# Substitutions in a nanobody designed against ParE toxin

The target is a ParE toxin from Microbacteriaceae.

Target sequence: MTYRVTYSPEAQQQLTDIFLWVANQRSSEAAERFVLSVYDFCDSLSTFPHRGIARDDLYPEMRTLGFRRRVMIAFIISEREVKIYGVYYGGRDHEGLIKNTLPDGGS

Starting nanobody (VHH), numbered sequentially rather than by an antibody scheme: QLQLVESGGGLVQAGGSMRLSCAASGSSFNDLTGWHRQAPGKQRELVAAIGYGGSSYDDSVKGRFTISRDNTKNTVYLQMNSLKVEDTAVYYCARIKFEDHKIEYYWGQGTQVTVSS

In silico complex, binder last:
């Protein structure tokens, strides 16, 4: 069974912010490669989506999955869809960021 | 349909200044917009970019170039100061979109910047 992987508007914005950050620290080529690697990683959820850690404490049915030590992917699995709600970079407190980007999932 | 029009290029002496403009029609500047340049025989490289979360600059232009935007005019600017001969290139404006599992670039036609010694 294959799931469609989709991205929320907030996740898309986080990818642009990550691109800008990496481009400023390294190069635009490095930023492009990094964002494409995040896309490739998220695409792996299309066939094996029940990965990572269940985080219902943050938001109902939320799961989180780490990538390359500094990236946290927050997503929800539904019928034939995996929706990426967040892409967090830097190893900072992702819990507060996740709550702030979701409706009524804050505090 | 998105259309990007660059203007402001031309000939300038080293040490001089120049401001490039990138006017967009058919969309907003809510996404990432970048200025790229391509010198003869070289690959196109990002010089500066601006998005919601801020801006970035290639190391070769930090402190000399400033990217900015005017959302009321749907226009992004590149202020280039202390120009050097190695800044000579065709400068392209691009909208950079992150969708459908890929990064898409929507380019303008480019404007030539020539810096003479």
């Amino acid at each position: 069974m294959t799931y469609r992987v989709t991205y929320s508007p907030e996740a898309q914005q986080q990818l642009t912010d990550i691109f800008l950050w990496v481009a400023n620290q390294r190069s635009s080529e490095a930023a492009e490669r990094f964002v494409l690697s995040v896309y490739d990683f998220c695409d792996s959820l299309s066939t094996f989506p029940h990965r990572g850690i269940a985080r219902d404490d943050l938001y109902p049915e939320m799961r989180t999955l780490g990538f390359r030590r500094r990236v946290m992917i927050a997503f929800i699995i539904s019928e034939r869809e995996v929706k990426i709600y967040g892409v967090y970079y830097g190893g900072r407190d992702h819990e507060g960021l996740i709550k702030n980007t979701l409706p009524d999932g804050g505090s | 349909q998105l259309q990007l029009v660059e203007s402001g290029g031309g000939l300038v002496q080293a040490g001089g200044s120049m401001r490039l403009s990138c006017a967009a029609s058919g969309s907003s500047f809510n996404d990432l917009t970048g200025w790229h340049r391509q010198a003869p025989g070289k690959q196109r490289e990002l010089v500066a970019a601006i998005g919601y979360g801020g801006s970035s600059y290639d190391d070769s232009v930090k402190g000399r170039f400033t990217i900015s935007r005017d959302n009321t005019k749907n226009t992004v600017y590149l202020q280039m100061n202390s120009l050097k001969v190695e800044d000579t290139a065709v400068y392209y404006c691009a909208r950079i979109k992150f969708e459908d599992h890929k990064i898409e670039y929507y380019w303008g036609q480019g404007t030539q910047v020539t810096v003479s010694s």

All structures and effects described here come from computational prediction of the interface, not from measurement.

## 1. I103T/Y105K

The starting nanobody is the first template. In its CDR3, Ile103 rests against target Glu32, Val35 and Leu36, and Tyr105 also lies against Glu32. With threonine and lysine in their places, predicted affinity falls sharply, and neither is kept. The mutant cannot be placed reliably on the target. Threonine, smaller and more polar than isoleucine, may cover Val35 and Leu36 poorly, although its effect cannot be separated from that of the lysine.

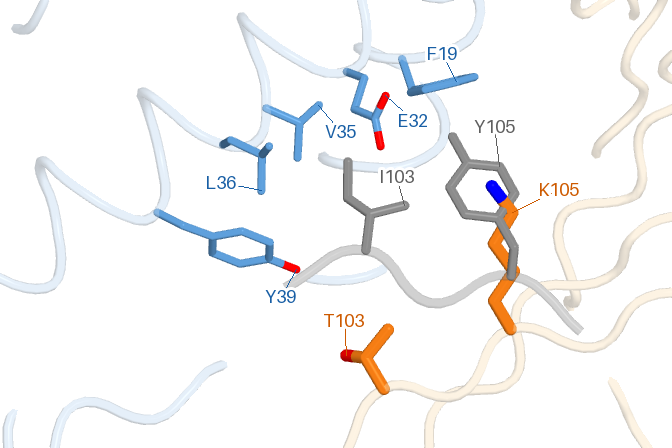
I103T/Y105K overlaid on the template's pose near target Glu32, Val35 and Leu36, with old side chains in gray, new ones in orange and target residues in blue. The close-ups each come from a single predicted structure, whose polar contacts are dashed; the text goes by what most predictions agree on, which may be fewer bonds.

## 2. I103H/Y105K

Lysine again replaces Tyr105 beside target Glu32, while histidine takes the place of Ile103 against Glu32, Val35 and Leu36. This mutant is a much poorer predicted binder, and the template stands. No dependable complex emerges. Histidine is bulkier than threonine but still polar, so it too may be ill suited to this aliphatic patch; the shared Y105K could equally account for both losses.

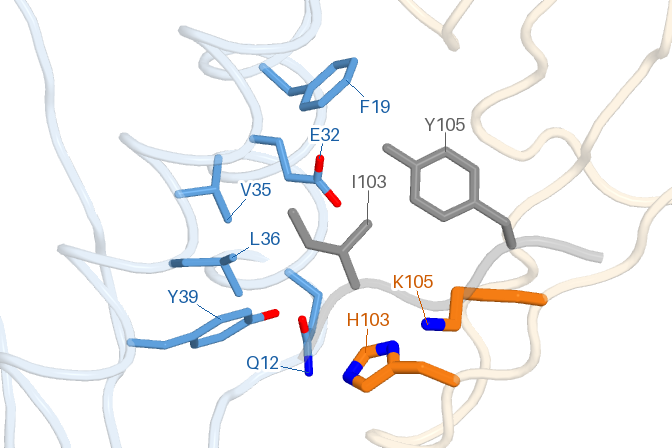
I103H/Y105K overlaid on the template's pose, with target Glu32, Val35, Leu36 and Tyr39.

## 3. E99Q/Y105E

CDR3 Glu99, which only grazes target Gln12 and Tyr39, becomes glutamine, and Tyr105, next to target Glu32, becomes glutamate. Computed binding goes down steeply, and the pair is discarded. The binding geometry is uncertain, but repulsion between the new Glu105 and target Glu32 is a plausible contributor.

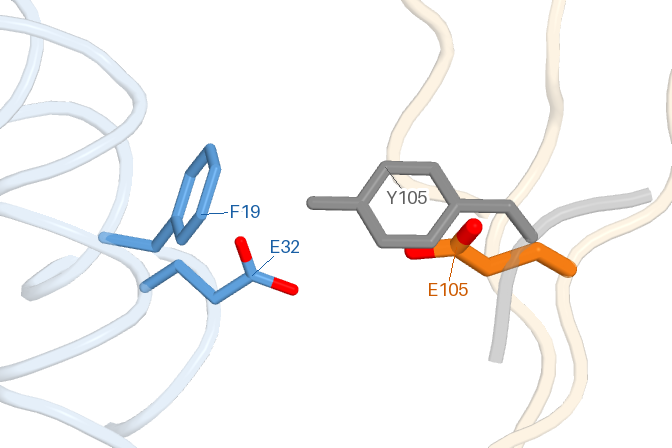
Y105E overlaid on the template's pose beside target Phe19 and Glu32.

## 4. G51N/Y105R

Gly51 in CDR2 has only marginal contact with target Leu20. It becomes asparagine, while arginine replaces Tyr105 against target Glu32. Predicted affinity increases, and this mutant becomes the template.

Asn51 hydrogen-bonds to target Thr16 and Asp17 and leans on Leu20, and Arg105 forms a salt bridge with Glu32. Elsewhere, framework Leu46 reaches target Phe19, and binder Ser55 gains a backbone hydrogen bond to target Asn24. Both substitutions supply partners for polar target groups, so either or both may underlie the gain. Positive charge at 105 is no guarantee, given the two lysine mutants, although those also lack Ile103.

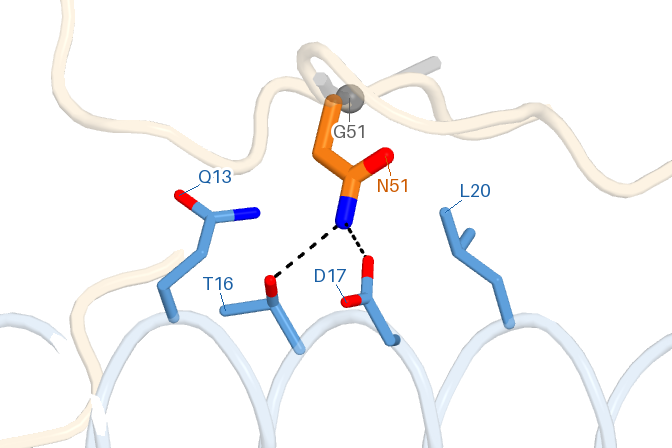
G51N with target Gln13, Thr16, Asp17 and Leu20.

## 5. L32I/S56R

In the new template, CDR1 Leu32 sits against target Thr16, Phe19 and Leu20, and CDR2 Ser56 touches Leu20. Changing them to isoleucine and arginine brings a large predicted loss, so the template is retained. Both new residues keep those partners, and binder Ile96, Phe98 and Ile103 even add contacts. However, binder Leu46 parts from target Phe19 and Ser28, and Ser55 loses its bond to Asn24. Altered branching at 32 or added bulk at 56 may shift how the nanobody is seated.

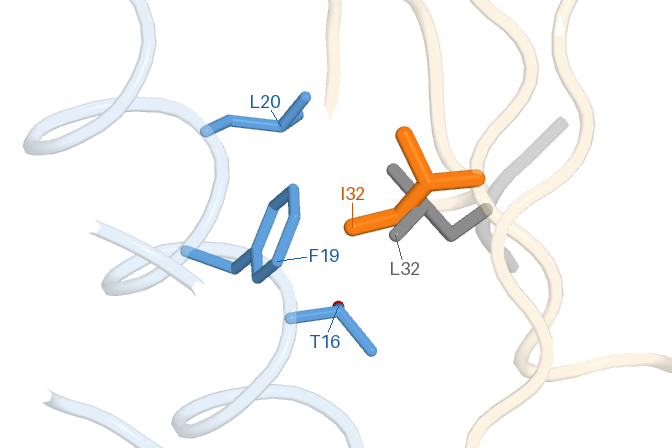
L32I with target Thr16, Phe19 and Leu20.

## 6. S55E/S56N

Two CDR2 serines change: Ser55, with its backbone hydrogen bond to target Asn24, and Ser56, which touches Leu20. Predicted affinity decreases markedly, and both serines stay. Asn56 contacts target Leu20, Ala23 and Asn24 and hydrogen-bonds to the last, but Glu55 loses the backbone bond and only brushes Leu20. Binder Leu46 also leaves target Phe19. As in mutant 5, the added contacts may come at the expense of a better overall fit.

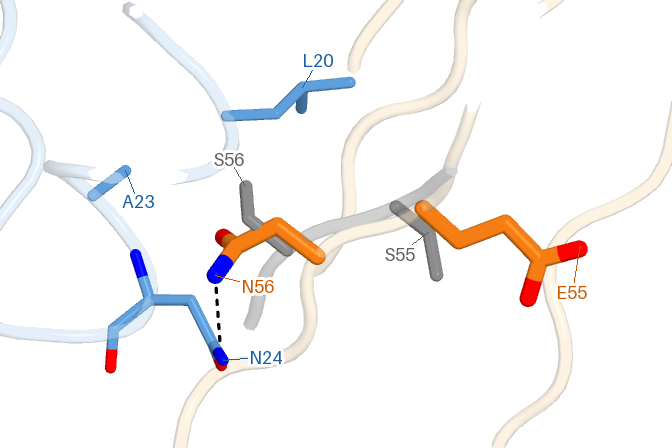
S55E/S56N with target Leu20, Ala23 and Asn24.

## 7. D31N/F98P

CDR1 Asp31, which has no consistent target contact, becomes asparagine. Proline replaces CDR3 Phe98, which nestles among target Leu15, Thr16, Phe19 and Val35 and makes a backbone hydrogen bond to Gln12. The result is a far poorer predicted binder and is not carried forward. Its position on the target is unresolved. Proline removes the aromatic ring and the backbone NH and constrains the loop, making it the likelier cause.

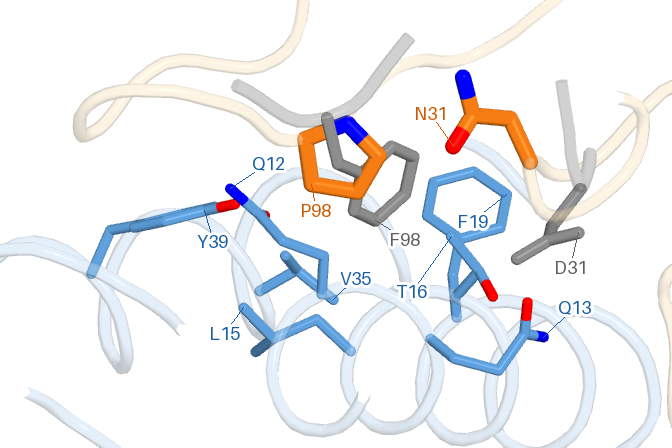
D31N/F98P with target Gln12, Leu15, Thr16, Phe19 and Val35.

## 8. G53R/I103Y

Arginine replaces CDR2 Gly53, which has no stable partner, and tyrosine replaces Ile103 against target Glu32, Val35 and Leu36. Computed binding is essentially unchanged, and the template remains. Arg53 forms salt bridges with target Glu10 and Asp17 and lies along Gln13. Tyr103 keeps Glu32 and Leu36 but misses Val35, while binder Phe98 loses its Gln12 bond and its contact with Phe19. A favorable charge pairing in CDR2 may be offset by disturbed packing in CDR3.

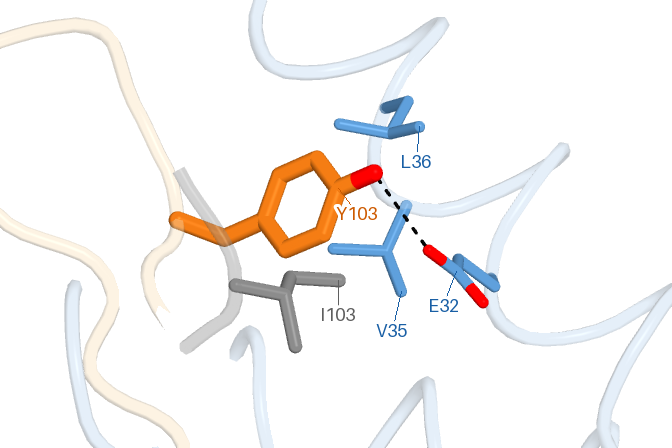
I103Y with target Glu32, Val35 and Leu36.

## 9. L32T/Y52Q

Binder Leu32, in contact with target Thr16, Phe19 and Leu20, becomes threonine, and CDR2 Tyr52, which skims target Gln13, becomes glutamine. Predicted affinity falls a long way, and neither substitution is adopted. There is no trustworthy pose to inspect. A short polar residue at 32 probably covers Phe19 and Leu20 less well, though removal of the Tyr52 ring may also matter.

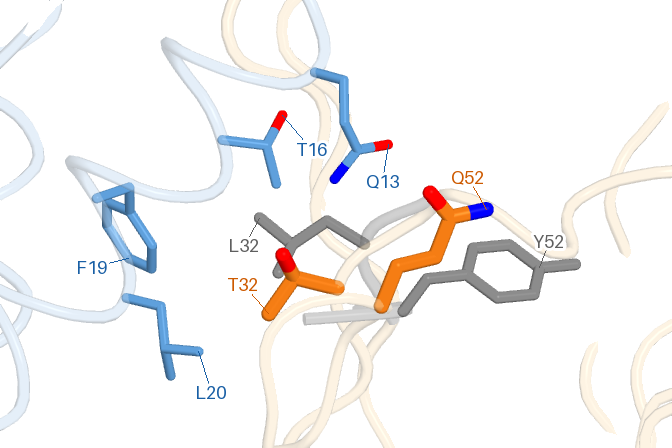
L32T/Y52Q with target Gln13, Thr16, Phe19 and Leu20.

## 10. D31N/S55R

Binder Asp31, without a regular partner, again becomes asparagine, and arginine replaces Ser55, which has the backbone bond to target Asn24. Predicted affinity holds about level, and the template is kept. Asn31 likewise makes no lasting contact, and Arg55 preserves the bond, so that interaction does not require serine. The apparent tolerance of D31N also points to F98P as the main liability in mutant 7.

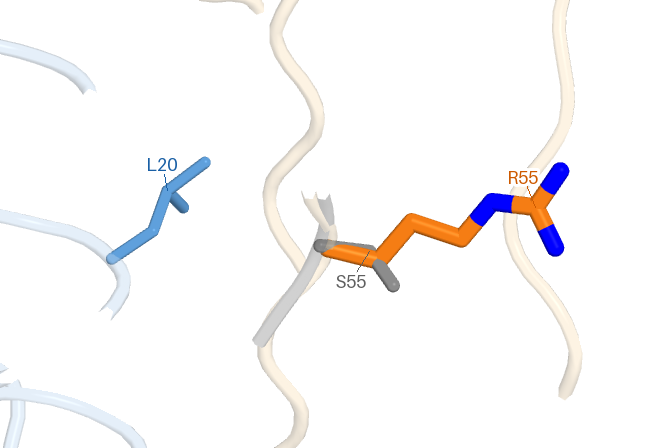
S55R beside target Leu20.

## 11. S55L/H101I

Leucine replaces Ser55, the partner of target Asn24. Isoleucine replaces CDR3 His101, which touches Val5 on a target strand and both contacts and hydrogen-bonds to Asp43 on a helix. A large predicted loss follows, leaving the template as it is.

Leu55 lacks the Asn24 bond and scarcely reaches Leu20, while Ile101 gives up Val5 and Asp43 for a faint contact with target Tyr39. The backbone bond of binder Phe98 moves from Gln12 to Tyr39. An aliphatic side chain cannot hydrogen-bond to Asp43, which may let CDR3 slip, but the CDR2 change could contribute too.

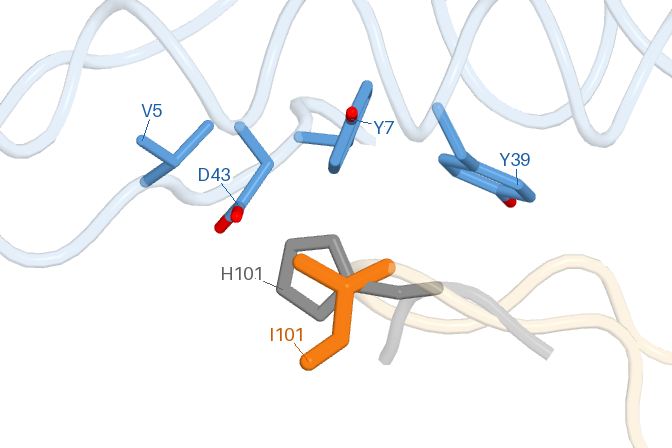
H101I with target Val5, Tyr7, Tyr39 and Asp43.

## 12. D31Y/F98M

Tyrosine replaces the largely unengaged binder Asp31, and methionine replaces Phe98, which bonds to target Gln12 and sits among Leu15, Thr16, Phe19 and Val35. Computed binding goes down substantially, and the mutant is set aside. No reliable arrangement is predicted. Methionine is hydrophobic but flexible, and may not fill this site as a flat ring does; an effect of the bulky Tyr31 cannot be excluded.

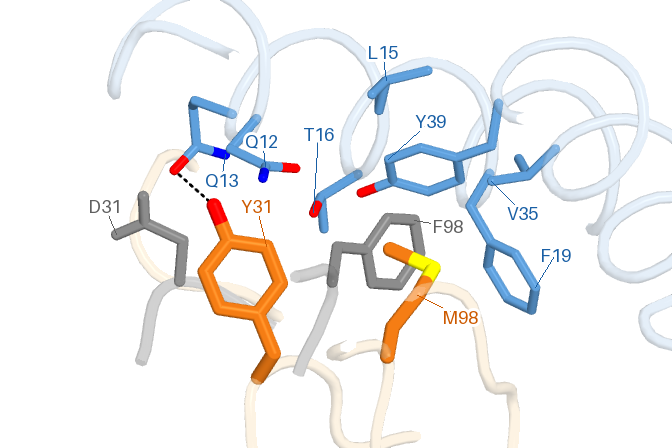
D31Y/F98M with target Gln12, Leu15, Thr16, Phe19 and Val35.

## 13. E99F/K102Y

Two charged CDR3 residues become aromatic: Glu99, lightly touching target Gln12 and Tyr39, and Lys102, just within reach of Tyr39. The mutant is a much poorer predicted binder and does not replace the template. Its pose is uncertain, and the slight original contacts do not explain so large a loss. These residues may help maintain the shape of the loop.

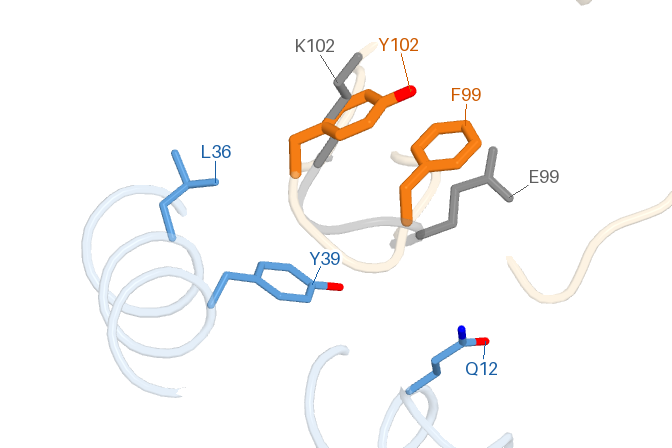
E99F/K102Y with target Gln12, Leu36 and Tyr39.

## 14. N51S/K102F

Binder Asn51, which hydrogen-bonds to target Thr16 and Asp17 and touches Leu20, is shortened to serine. Lys102, at the edge of target Tyr39, becomes phenylalanine. Predicted affinity decreases greatly, and the template is unchanged. The complex is too uncertain for contacts to be assigned. Serine may be too short to bridge Thr16 and Asp17, but this mutant also shares an aromatic residue at 102 with mutant 13.

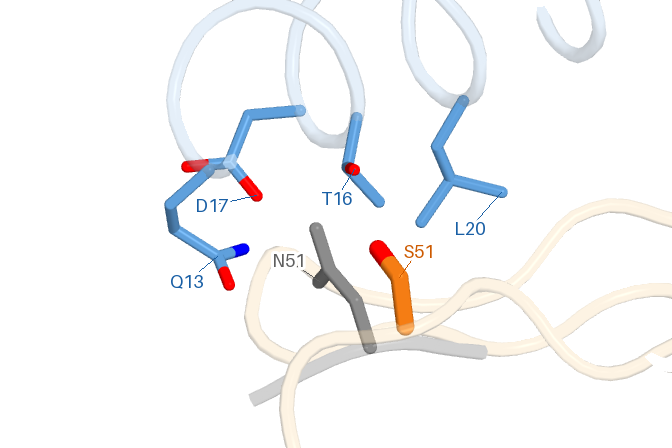
N51S with target Gln13, Thr16, Asp17 and Leu20.

## 15. G53R/S56A

Arginine again replaces binder Gly53, which lacks a steady contact, this time with alanine in place of Ser56 against target Leu20. Predicted affinity rises, and both substitutions enter the template. Arg53 forms salt bridges with target Glu10 and Asp17, and Ala56 keeps the Leu20 contact. The two acids lie about two turns apart on one helical face, within reach of a long cationic side chain. The contrast with mutant 8 suggests that this pairing helps when Ile103 is intact, although a methyl group may also suit Leu20 better than a hydroxyl-bearing side chain.

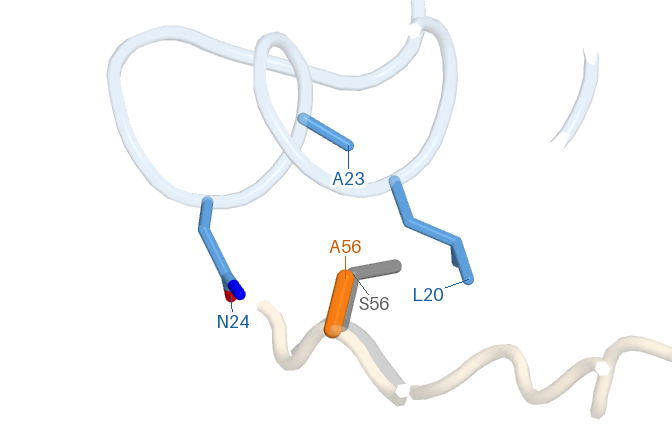
S56A with target Leu20, Ala23 and Asn24.

## 16. L32T/N51G

Threonine replaces binder Leu32 against target Thr16, Phe19 and Leu20, and Asn51, which bonds to Thr16 and Asp17 and touches Leu20, reverts to glycine. Computed binding goes down, so neither change is kept. Thr32 only grazes Thr16 and Leu20, Gly51 loses the hydrogen bonds and hardly meets Leu20, and binder Leu46 separates from target Phe19. Both smaller residues probably loosen the hold on the same helix.

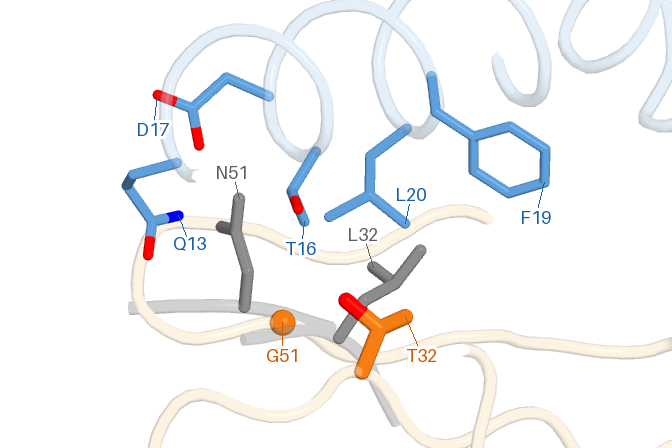
L32T/N51G with target Thr16, Asp17, Phe19 and Leu20.

## The final design and what the target favors

The best design is mutant 15, which carries G51N/G53R/S56A/Y105R. It is a far better predicted binder than the starting nanobody, and its interface is modelled with confidence.

Final sequence: QLQLVESGGGLVQAGGSMRLSCAASGSSFNDLTGWHRQAPGKQRELVAAINYRGSAYDDSVKGRFTISRDNTKNTVYLQMNSLKVEDTAVYYCARIKFEDHKIERYWGQGTQVTVSS

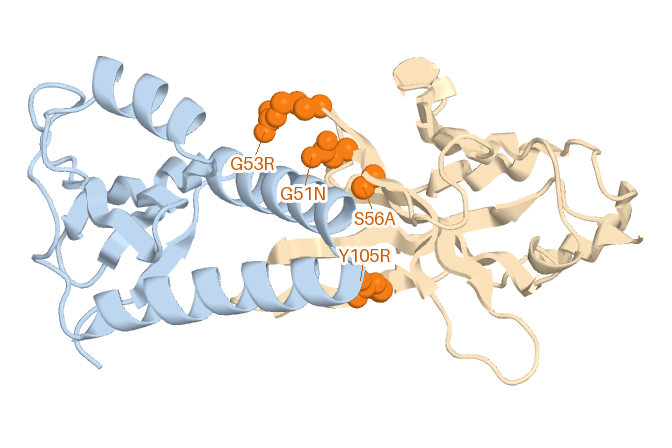
The whole final complex, with the target in pale blue, the binder in pale orange and the side chains that differ from the start as orange spheres.

The predictions favor a hydrophobic center that fits the target's helices closely. Binder Phe98 supplies an aromatic ring for Leu15, Thr16, Phe19 and Val35, and Ile103 an aliphatic side chain for Val35 and Leu36. Binder Leu32 covers Phe19 and Leu20, supported by Leu46 at Phe19 and a small residue at 56 against Leu20.

Around this center, they favor matched polar partners: binder Asn51 for target Thr16 and Asp17, Arg53 for Glu10 and Asp17, His101 for Asp43, and Arg105 for Glu32. Target Asn24 is held by hydrogen bonds involving backbone groups, with binder Ser55, Tyr57 and Lys62 as its partners.

Because every mutant carries two substitutions, individual preferences remain inferences. With that caveat, the predictions argue against polar residues at 32 or 103, loss of the ring at 98, an aliphatic residue at 101, aromatics at 102 and an acid facing target Glu32. They also disfavor changes that add local contacts while pulling the binder away from target Phe19 and Asn24. The preferred route is to keep the hydrophobic fit and add hydrogen-bond donors or arginines within reach of the target's acidic residues.